What an antibody meets on the surface of the toxin RelE

The surface that this antibody covers is built mostly from helices, with the edge of a strand and a few loop residues beside them. Part of it is acidic and part is greasy, so a binder has to answer both charge and oil. The target is RelE, the toxin of a bacterial toxin-antitoxin pair, here from Silvanigrellales. Everything below, structures and binding changes alike, is what a computational model predicts, not something observed in an experiment.

Target, RelE: MDRTFIVLDGFWEDWQRLKLGDSEINSLEIELMKNPTMGDIIQGSKGVRKTRWAVGNKGKSGGVRVFYLDITASKEIYLIAVISKNEKANLSKSEINILAKLVNQLKKED
Starting antibody, heavy and light variable domains: VH: EVQLQQSGPELVKPGASVKMSCKASGYFDLLGADHWVKQKPGQGLEWIGYIRSFLGRTKYNEKFKGKATLTSDKSSSTAYMELSSLASEDSAVYYCARGDGEFLFKYWGQGTLVTVSA VL: NIMMTQSPSSLAVSAGEKVTMSCKSSQSRRFTTSKRNRLAWYQQKPGQSPKLLIYWISKNASGVPDRFTGSGSGTDFTLTISSVQAEDLAVYYCHQKYGSSTFGGGTKLEIK

Folding the sequences together gives this model.
């Protein structure tokens, strides 16, 4: 419901490369606050979710795939990566392994 | 902590190319980018571009498109920059810097001096 | 493209004096409330690599003394050193990111 959004630099750079800006990320953040579990968990990522998302009427580019981590205990959502459907459908195994390492760092298991 | 070790100084002739390296060791931001910065003697800092190995992203300052080429080797945690068609204005110290997700250059290499001399 | 303009280009002061240097951006960058202004200051001592001094306009990096203070908003930003010490001899650069990263031209601080 209530969440603090942490937008990673790689996410923001790709967001802008896809010609998306402040109004679009506000819309994404509102949707994620309403339903933090809207994306499916990526197997092997230690909790990173993937969701398809489209701005309003899809615009010229169509939709994108948003990769995010919801840390419910701290009420934080990390916006990790975004790719277009035309670029690639899914992350590679090596990329998923990198996400799992990131999640471990962010959660800081004692 | 991340430590950035850059390759040694280069003395090269006009028209040549040079390829320098920046090797990261220690703990590091897995989604961070390797940035490159130029500094001519007695002058300020000038951003060249970055490479982010996650998703294979590069971005260049327009001024350096065609001059600089950024690559990386994930297995060795090493970023590379190649400078082509060297001229006297390319004589400078070139730094690599590691940004975290907030573009904070917390870690800097020691610099690579490039001297272009006839 | 954003331009970052620093002033003065150089100044000289006695140890213990207060100094203030300015950084102005050609554009104001705005994000949603969940994002931070990425205005930073770097210190470069003679013969050394730059070192992160201040980030997010006003937060001191680890190990940076309290005499260094960053402030500002919109397009106008300030670095203040409340009591300059001999070791503060350096060039100070502001830096901001709007798509591309941009450094200011630097302010050289000398100690009389």
């Amino acid at each position: 419901m209530d969440r603090t959004f942490i937008v990673l630099d790689g996410f923001w750079e790709d967001w802008q490369r896809l010609k998306l800006g402040d109004s679009e990320i506000n819309s994404l953040e509102i949707e994620l606050m309403k339903n933090p579990t809207m994306g499916d968990i990526i197997q092997g990522s230690k909790g990173v979710r993937k969701t398809r998302w489209a701005v309003g009427n899809k615009g010229k580019s169509g939709g994108v795939r948003v990769f995010y981590l919801d840390i419910t205990a701290s009420k934080e959502i990390y916006l990790i990566a975004v790719i277009s459907k035309n670029e690639k459908a899914n992350l590679s195994k090596s990329e998923i392994n990198i996400l799992a390492k990131l999640v471990n760092q962010l959660k800081k298991e004692d | 902590e991340v430590q950035l070790q850059q390759s040694g100084p280069e003395l090269v002739k006009p028209g040549a190319s040079v390829k320098m390296s920046c090797k990261a060791s220690g703990y590091f931001d897995l989604l961070g980018a390797d940035h490159w910065v130029k500094q001519k003697p007695g002058q300020g800092l000038e951003w060249i571009g970055y490479i982010r190995s996650f998703l294979g992203r590069t971005k260049y300052n327009e001024k350096f498109k065609g001059k600089a080429t950024l690559t990386s080797d994930k297995s060795s945690s090493t970023a590379y920059m190649e400078l082509s068609s060297l001229a006297s204005e390319d004589s400078a110290v070139y730094y690599c810097a590691r940004g975290d997700g907030e573009f904070l250059f917390k870690y800097w290499g020691q610099g690579t001096l490039v001297t272009v001399s006839a | 493209n954003i331009m970052m303009t620093q002033s003065p280009s150089s100044l000289a002061v006695s140890a213990g004096e207060k100094v203030t240097m300015s950084c102005k951006s050609s554009q104001s960058r705005r994000f949603t409330t969940s994002k931070r202004n990425r205005l930073a200051w770097y210190q470069q001592k003679p013969g050394q690599s730059p070192k992160l001094l201040i980030y997010w306009i006003s937060k001191n990096a680890s190990g940076v003394p309290d005499r260094f203070t960053g402030s500002g908003s919109g397009t106008d930003f300030t670095l203040t050193i409340s009591s300059v010490q001999a070791e503060d001899l350096a060039v100070y650069y502001c830096h901001q990111k709007y798509g591309s990263s941009t450094f200011g031209g630097g302010t050289k601080l000398e100690i009389k």

Residues are numbered sequentially along each chain, not by an antibody scheme. The acidic part of RelE centers on D9, E13 and D14, with W12 among them. The greasy part includes I98, L99 and L102 on a later helix, next to E95 and Q105. In the starting model, heavy F54 in CDR-H2 covers E95, I98 and L99, while heavy R57 forms salt bridges with D14 and E87. Heavy K59 and light K97 both pair with E13, and light R38 pairs with D9. Heavy Y27, L30 and L31 in CDR-H1 reach the later helix.

What happens when heavy F54H/light K97N changes one residue in CDR-H2 and one in CDR-L3? The result is a large predicted loss, and the best design so far stays as it is. Before the change, F54 lies against E95, I98 and L99, and K97 pairs with E13. The model settles on no reliable placement for the mutant, so its new contacts can't be read. One inference is that polar histidine suits the greasy I98 and L99 less well than phenylalanine, but the two mutations are not separated.

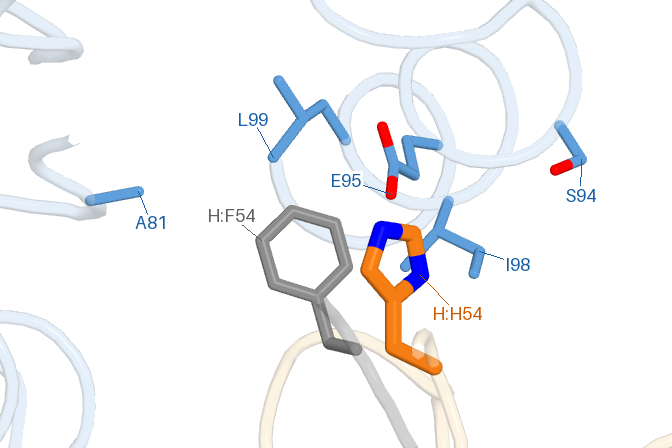
Heavy F54H, with the old side chain in gray, the new one in orange and RelE's A81, S94, E95, I98 and L99 in blue. Only one of the repeated predictions is pictured each time, with dashes for its possible hydrogen bonds; only those that persist from model to model count as bonds in the text.

How does the antibody respond to light T33H/R38K, two mutations in CDR-L1? This mutant is a better predicted binder and becomes the best design so far. T33 has no steady contact with RelE, whereas H33 lies against W12. K38 keeps the salt bridge to D9 that R38 makes. Nearby, heavy R52 now pairs with E13 as heavy K59 lets go of it, and heavy F103 and light S34 lose contacts with D9 and F5. A plausible reason for the gain is the meeting of two aromatic rings, H33 and W12, though R38K may contribute.

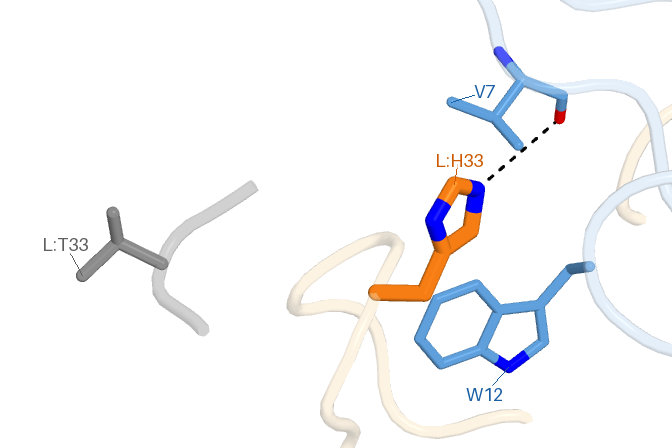
Light T33H beside RelE's V7 and W12.

Could a flexible side chain in CDR-H2 and a larger one in CDR-H3 work together, as in heavy F54M/G101L? Predicted binding is reduced, so the mutant is set aside. M54 still touches E95 and L99 and adds L91, but it loses I98. L101 reaches L8, where G101 has no steady contact. Heavy R52 trades its salt bridge with E13 for one with D14 and bonds to the backbone of G10, and heavy L55 reaches I83. Several contacts are gained, so the list alone doesn't explain the loss; the missing aromatic ring at 54 is one possible cause.

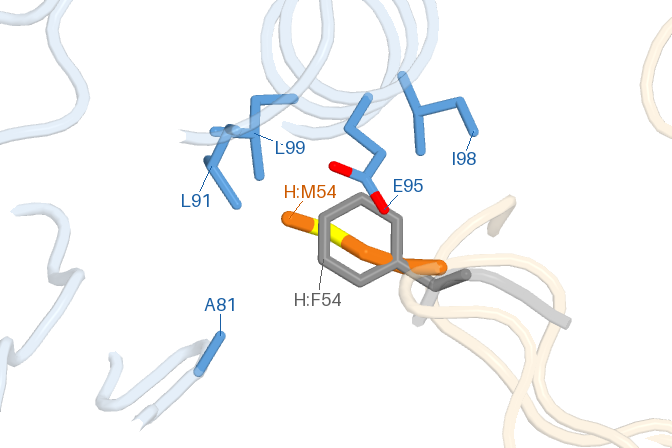
Heavy F54M with RelE's A81, L91, E95, I98 and L99.

What if the ring moves, in effect, from CDR-H2 to CDR-H1, as in heavy L31F/F54P? The mutant is a far poorer predicted binder, and the best design so far is kept. L31 sits on L102, but F31 turns up against A81. P54 keeps only E95 out of E95, I98 and L99. The whole pose shifts, and heavy Y27 lets go of Q105 while light K97 loses its salt bridge with E13. Proline is smaller than phenylalanine and has no aromatic ring, which may explain the lost greasy contact, but L31F could share the blame.

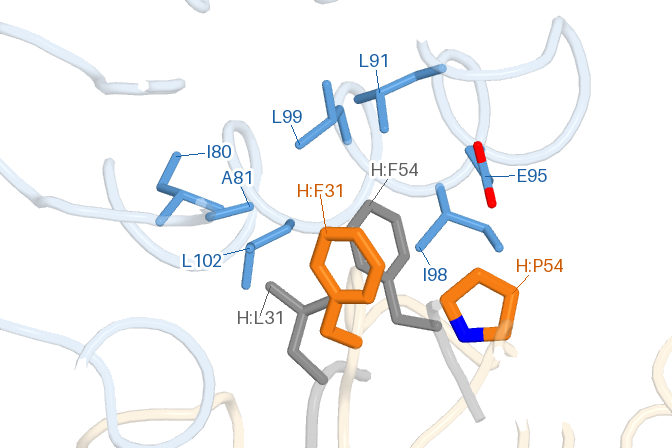
Heavy L31F/F54P with RelE's I80, A81, L91, E95, I98, L99 and L102.

Does the antibody need the tyrosine in CDR-H2 and the new histidine in CDR-L1, or will heavy Y50A/light H33L do? There is a predicted loss, and neither mutation is carried forward. Y50 hydrogen-bonds to E13 and lies against it; A50 has no steady contact. H33 covers W12, while L33 only grazes N26, and the pose shifts. Alanine is probably too small to replace what tyrosine does at E13, though the loss at W12 may matter as well.

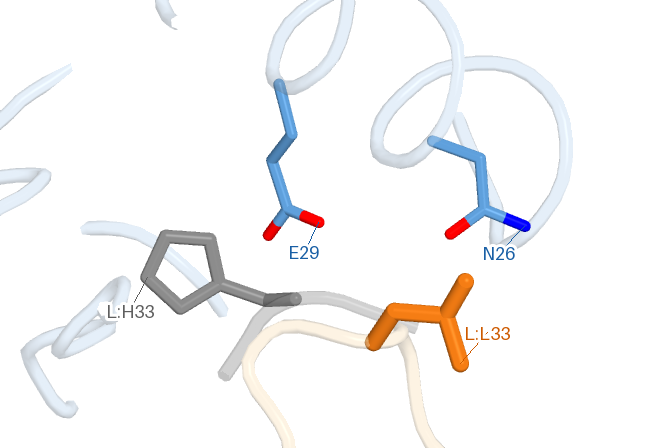
Light H33L with RelE's N26 and E29.

What does reversing a charge in CDR-H2 do when CDR-L3 keeps its own, as in heavy R52E/light K97R? Predicted binding falls a long way, and the best design so far is unchanged. R52 touches D9 and G10 and pairs with E13; E52 holds no steady contact. R97 still pairs with E13, just as K97 does. The pose moves, bringing heavy F54 to L91 and heavy F103 to D9. A negative side chain is likely to be repelled by D9 and E13, which makes R52E the more natural suspect, though not a proven one.

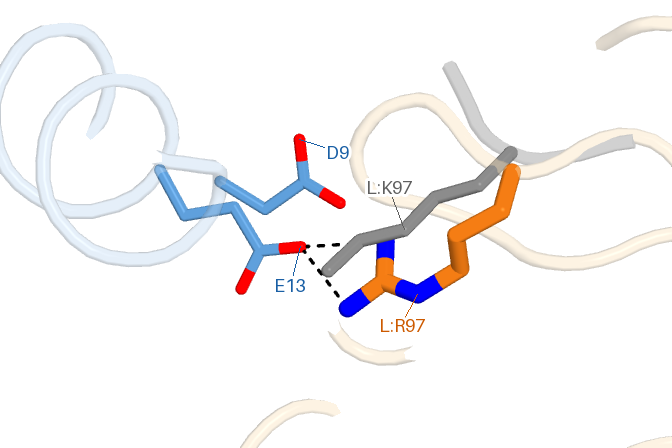
Light K97R with RelE's D9 and E13.

Can heavy Y27L/R57H, one mutation in CDR-H1 and one in CDR-H2, stand in for the originals? Predicted binding is about the same, so the mutant does not replace the best design so far. L27 stays against Q105, as Y27 does. R57 forms salt bridges with D14 and E87 despite the like charge of R17 nearby; H57 hydrogen-bonds to all three. The pose shifts: heavy F28 reaches L8 and L102 and heavy D29 pairs with K101, but heavy R52 loses D9 and E13. Histidine's ability to hydrogen-bond may let it stand in for arginine here.

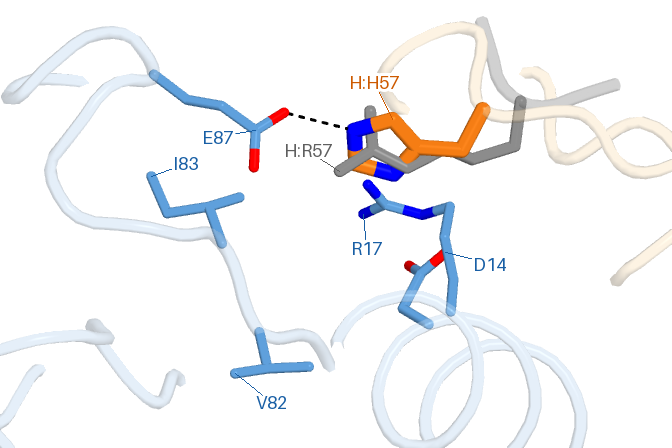
Heavy R57H with RelE's D14, R17, V82, I83 and E87.

Would a larger ring in CDR-H2 fill the greasy patch, as in heavy F54W/light K97R? The prediction is a large loss, and the best design so far stands. W54 lies against A81, L91 and E95, but no longer against I98 or L99. R97 pairs with both D9 and E13, where K97 pairs with E13 alone. Meanwhile heavy R52 swaps E13 for D14, and the pose shifts. Tryptophan may simply be too bulky for the place phenylalanine occupies, and the extra salt bridge doesn't rescue the pair.

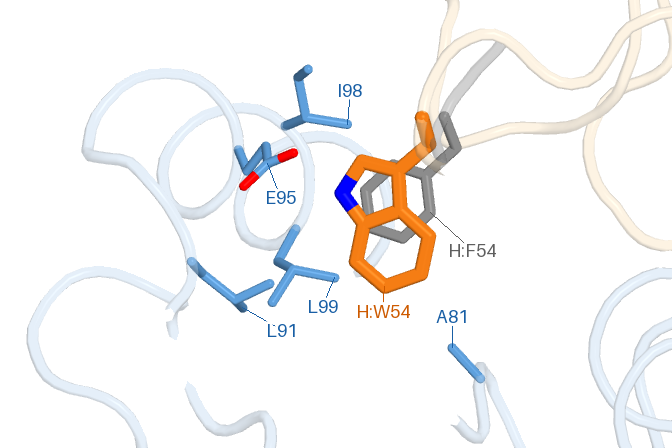
Heavy F54W with RelE's A81, L91, E95, I98 and L99.

How does the interface take heavy L55P/light T32H, a proline in CDR-H2 and a ring in CDR-L1? It is a poorer predicted binder and is not kept. L55 lightly brushes several residues, among them A81, I83 and L91; P55 sits against R17 instead. T32 rests on D22, while H32 only skims it. In the shifted pose, heavy Y27 loses Q105 and heavy F54 loses E95. Proline restricts the backbone, which may disturb the loop that carries F54, but T32H is not ruled out.

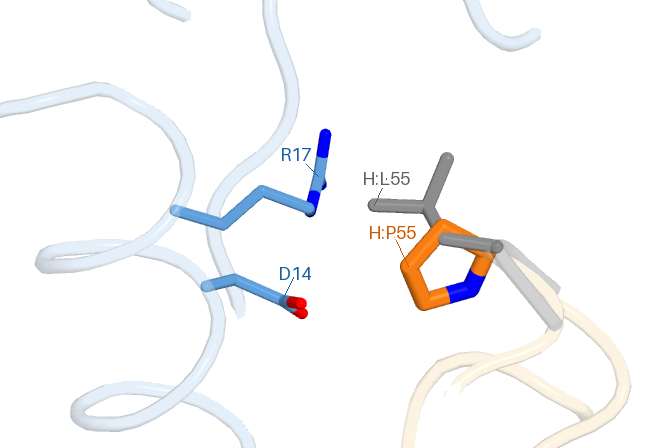
Heavy L55P with RelE's D14 and R17.

What if CDR-H2 gives up its arginine for a broad ring while CDR-L1 gives up a ring for histidine, as in heavy R52W/light F31H? Predicted binding is improved, and this mutant is the new best design so far. R52 touches D9 and G10 and pairs with E13; W52 drops that salt bridge and covers G10 and A81. H31 comes just within reach of D22, where F31 has no steady contact. The pose shifts, heavy K59 takes over the pairing with E13, and heavy F28 and L31 reach L102 and L99. Tryptophan's large nonpolar face plausibly suits small G10 and A81, though F31H comes with it.

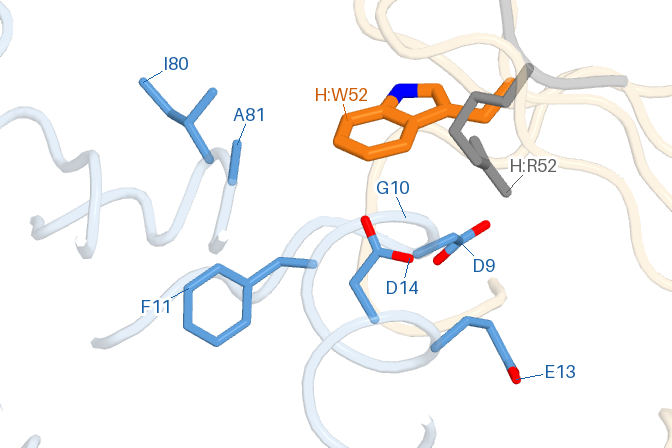
Heavy R52W with RelE's D9, G10, F11, E13, D14, I80 and A81.

Are the two phenylalanines of CDR-H1 and CDR-H3 replaceable, as heavy F28V/F103Y asks? Predicted binding is reduced, and both are retained. F28 lies on L102, whereas V28 only grazes Q105. F103 touches D9, W12 and E13 and makes a backbone hydrogen bond to D9; Y103 has no steady contact. Heavy E102 also loses its hydrogen bonds with V7. Valine's smaller size may leave L102 uncovered, but the changes in CDR-H3 could matter just as much.

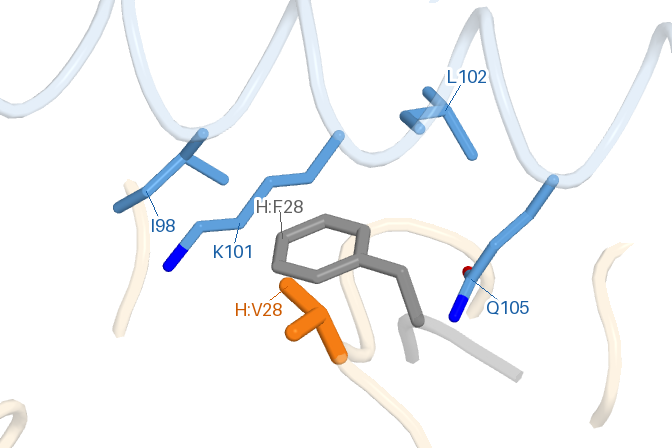
Heavy F28V with RelE's I98, K101, L102 and Q105.

What do a charge in CDR-H1 and a slimmer side chain in CDR-H2 do, in heavy F28D/W52M? This is a far poorer predicted binder, and the best design so far holds. D28 barely meets Q105 and leaves L102. M52 sits on D9 and G10 but gives up A81. Heavy L31 loses I98 and L99 as the pose shifts. A charged aspartate is a poor match for greasy L102, a likely part of the loss, with W52M unresolved.

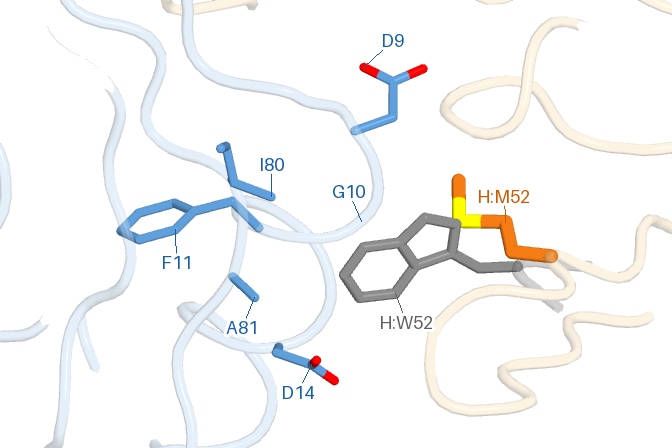
Heavy W52M with RelE's D9, G10, F11, D14, I80 and A81.

How does CDR-H3 fare with heavy G99V/F103H? The mutant is a better predicted binder and takes over as the best design so far. G99 hardly meets D9, while V99 rests against it. H103 loses the contacts F103 makes with D9, W12 and E13. Elsewhere, heavy F28 reaches L8, heavy A33 reaches D9 and heavy K74 reaches I98, while the salt bridge from K59 to E13 and the hydrogen bonds from E102 to V7 disappear. Valine offers a side chain where glycine has none, which may help, but the contacts don't settle why the whole improves.

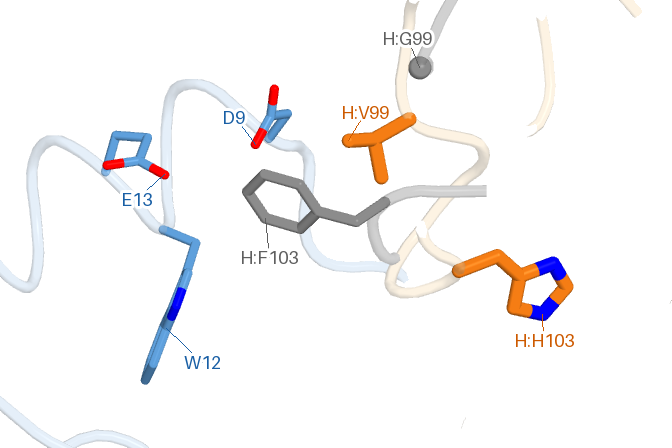
Heavy G99V/F103H with RelE's D9, W12 and E13.

What follows from heavy L30P/light S34F, a proline in CDR-H1 and a ring in CDR-L1? A predicted loss follows, and neither is adopted. L30 sits on I98; P30 moves to K101, L102 and Q105. Position 34 has no steady contact before or after. Heavy F28 loses L8 and Y78, and heavy A33 loses D9. The stiffness of proline may disturb CDR-H1, where F28 also sits.

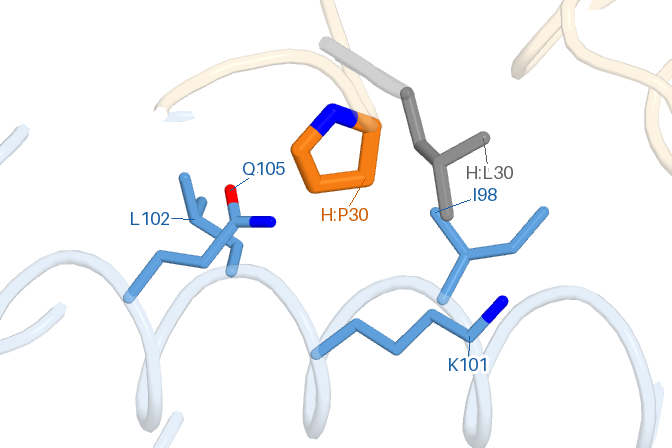
Heavy L30P with RelE's I98, K101, L102 and Q105.

And if S34F is paired instead with a mutation in CDR-H2, as in heavy S53M/light S34F? Predicted binding is essentially unchanged, and the best design so far remains. Neither position has a steady contact with RelE, before or after. Light K35 gains a hydrogen bond to the backbone of F5, while heavy L31 loses L99 and K74 loses I98. The mutations probably matter little because both side chains sit away from RelE. This also shifts suspicion for the previous loss toward L30P.

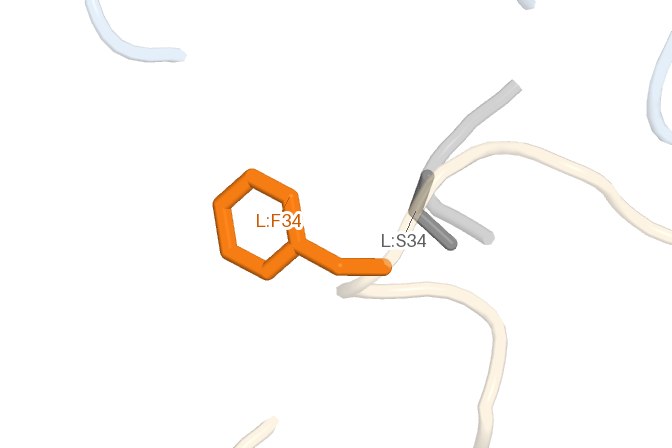
Light S34F, with no RelE residue close enough to be drawn.

Can CDR-H1 and CDR-H2 both lose a tyrosine, as in heavy Y27I/Y50D? Predicted binding is reduced, and the mutant is not kept. I27 stays on Q105 and adds a backbone hydrogen bond to it. Y50 lies against E13, but D50 has no steady contact. Heavy K59 and light K38 regain salt bridges with E13 and D9, yet heavy F28 loses L8 and Y78 and L31 loses I98. Aspartate and E13 are both negative, so repulsion is a fair inference, with Y27I still a possible contributor.

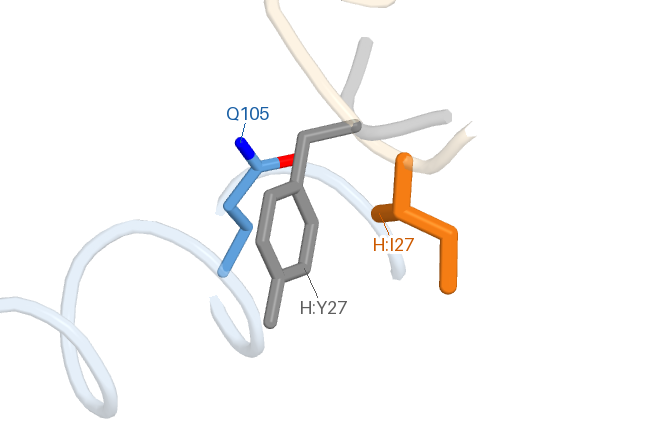
Heavy Y27I with RelE's Q105.

The overall best is therefore the G99V/F103H mutant, which also carries heavy R52W and light F31H, T33H and R38K. It is predicted to bind far better than the starting antibody.

Final antibody, heavy and light variable domains: VH: EVQLQQSGPELVKPGASVKMSCKASGYFDLLGADHWVKQKPGQGLEWIGYIWSFLGRTKYNEKFKGKATLTSDKSSSTAYMELSSLASEDSAVYYCARVDGEHLFKYWGQGTLVTVSA VL: NIMMTQSPSSLAVSAGEKVTMSCKSSQSRRHTHSKRNKLAWYQQKPGQSPKLLIYWISKNASGVPDRFTGSGSGTDFTLTISSVQAEDLAVYYCHQKYGSSTFGGGTKLEIK

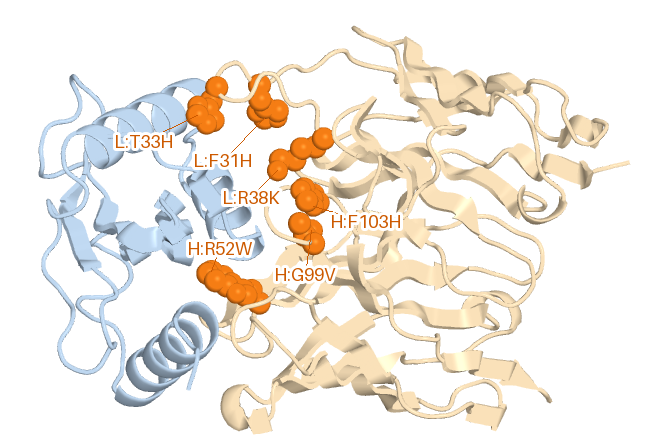
The whole final complex, with RelE in pale blue, the antibody in pale orange and the side chains that differ from the start as orange spheres.

What does this surface want, then? On the greasy side, the predictions favor phenylalanine at heavy 54, against E95, I98 and L99: histidine, methionine, proline and tryptophan all appear in poorer mutants, though never alone. They also favor phenylalanine at heavy 28, which in the final model meets L8, Y78, L102 and L106, and leucines at heavy 30 and 31. A broad ring at heavy 52 suits G10 and A81.

On the acidic side, tyrosine at heavy 50 is favored beside E13, since both alanine and aspartate there come with losses. A positive charge at light 97 serves D9 and E13, and one at heavy 57 serves D14 and E87, although histidine seems tolerated at 57. Arginine at 97 keeps the charge but appears only in poor mutants, so lysine is the safer choice. Valine at heavy 99 and histidine at light 33 arrive with gains, but their separate shares are unknown.

The predictions advise against adding negative side chains near D9 and E13, or a charge at heavy 28, and suggest caution with proline in CDR-H1 and CDR-H2. Heavy 27 looks more forgiving, as do heavy 53 and light 34, which don't touch RelE. A new contact is not enough by itself: several poorer mutants gain some while losing the greasy contacts around I98 and L102.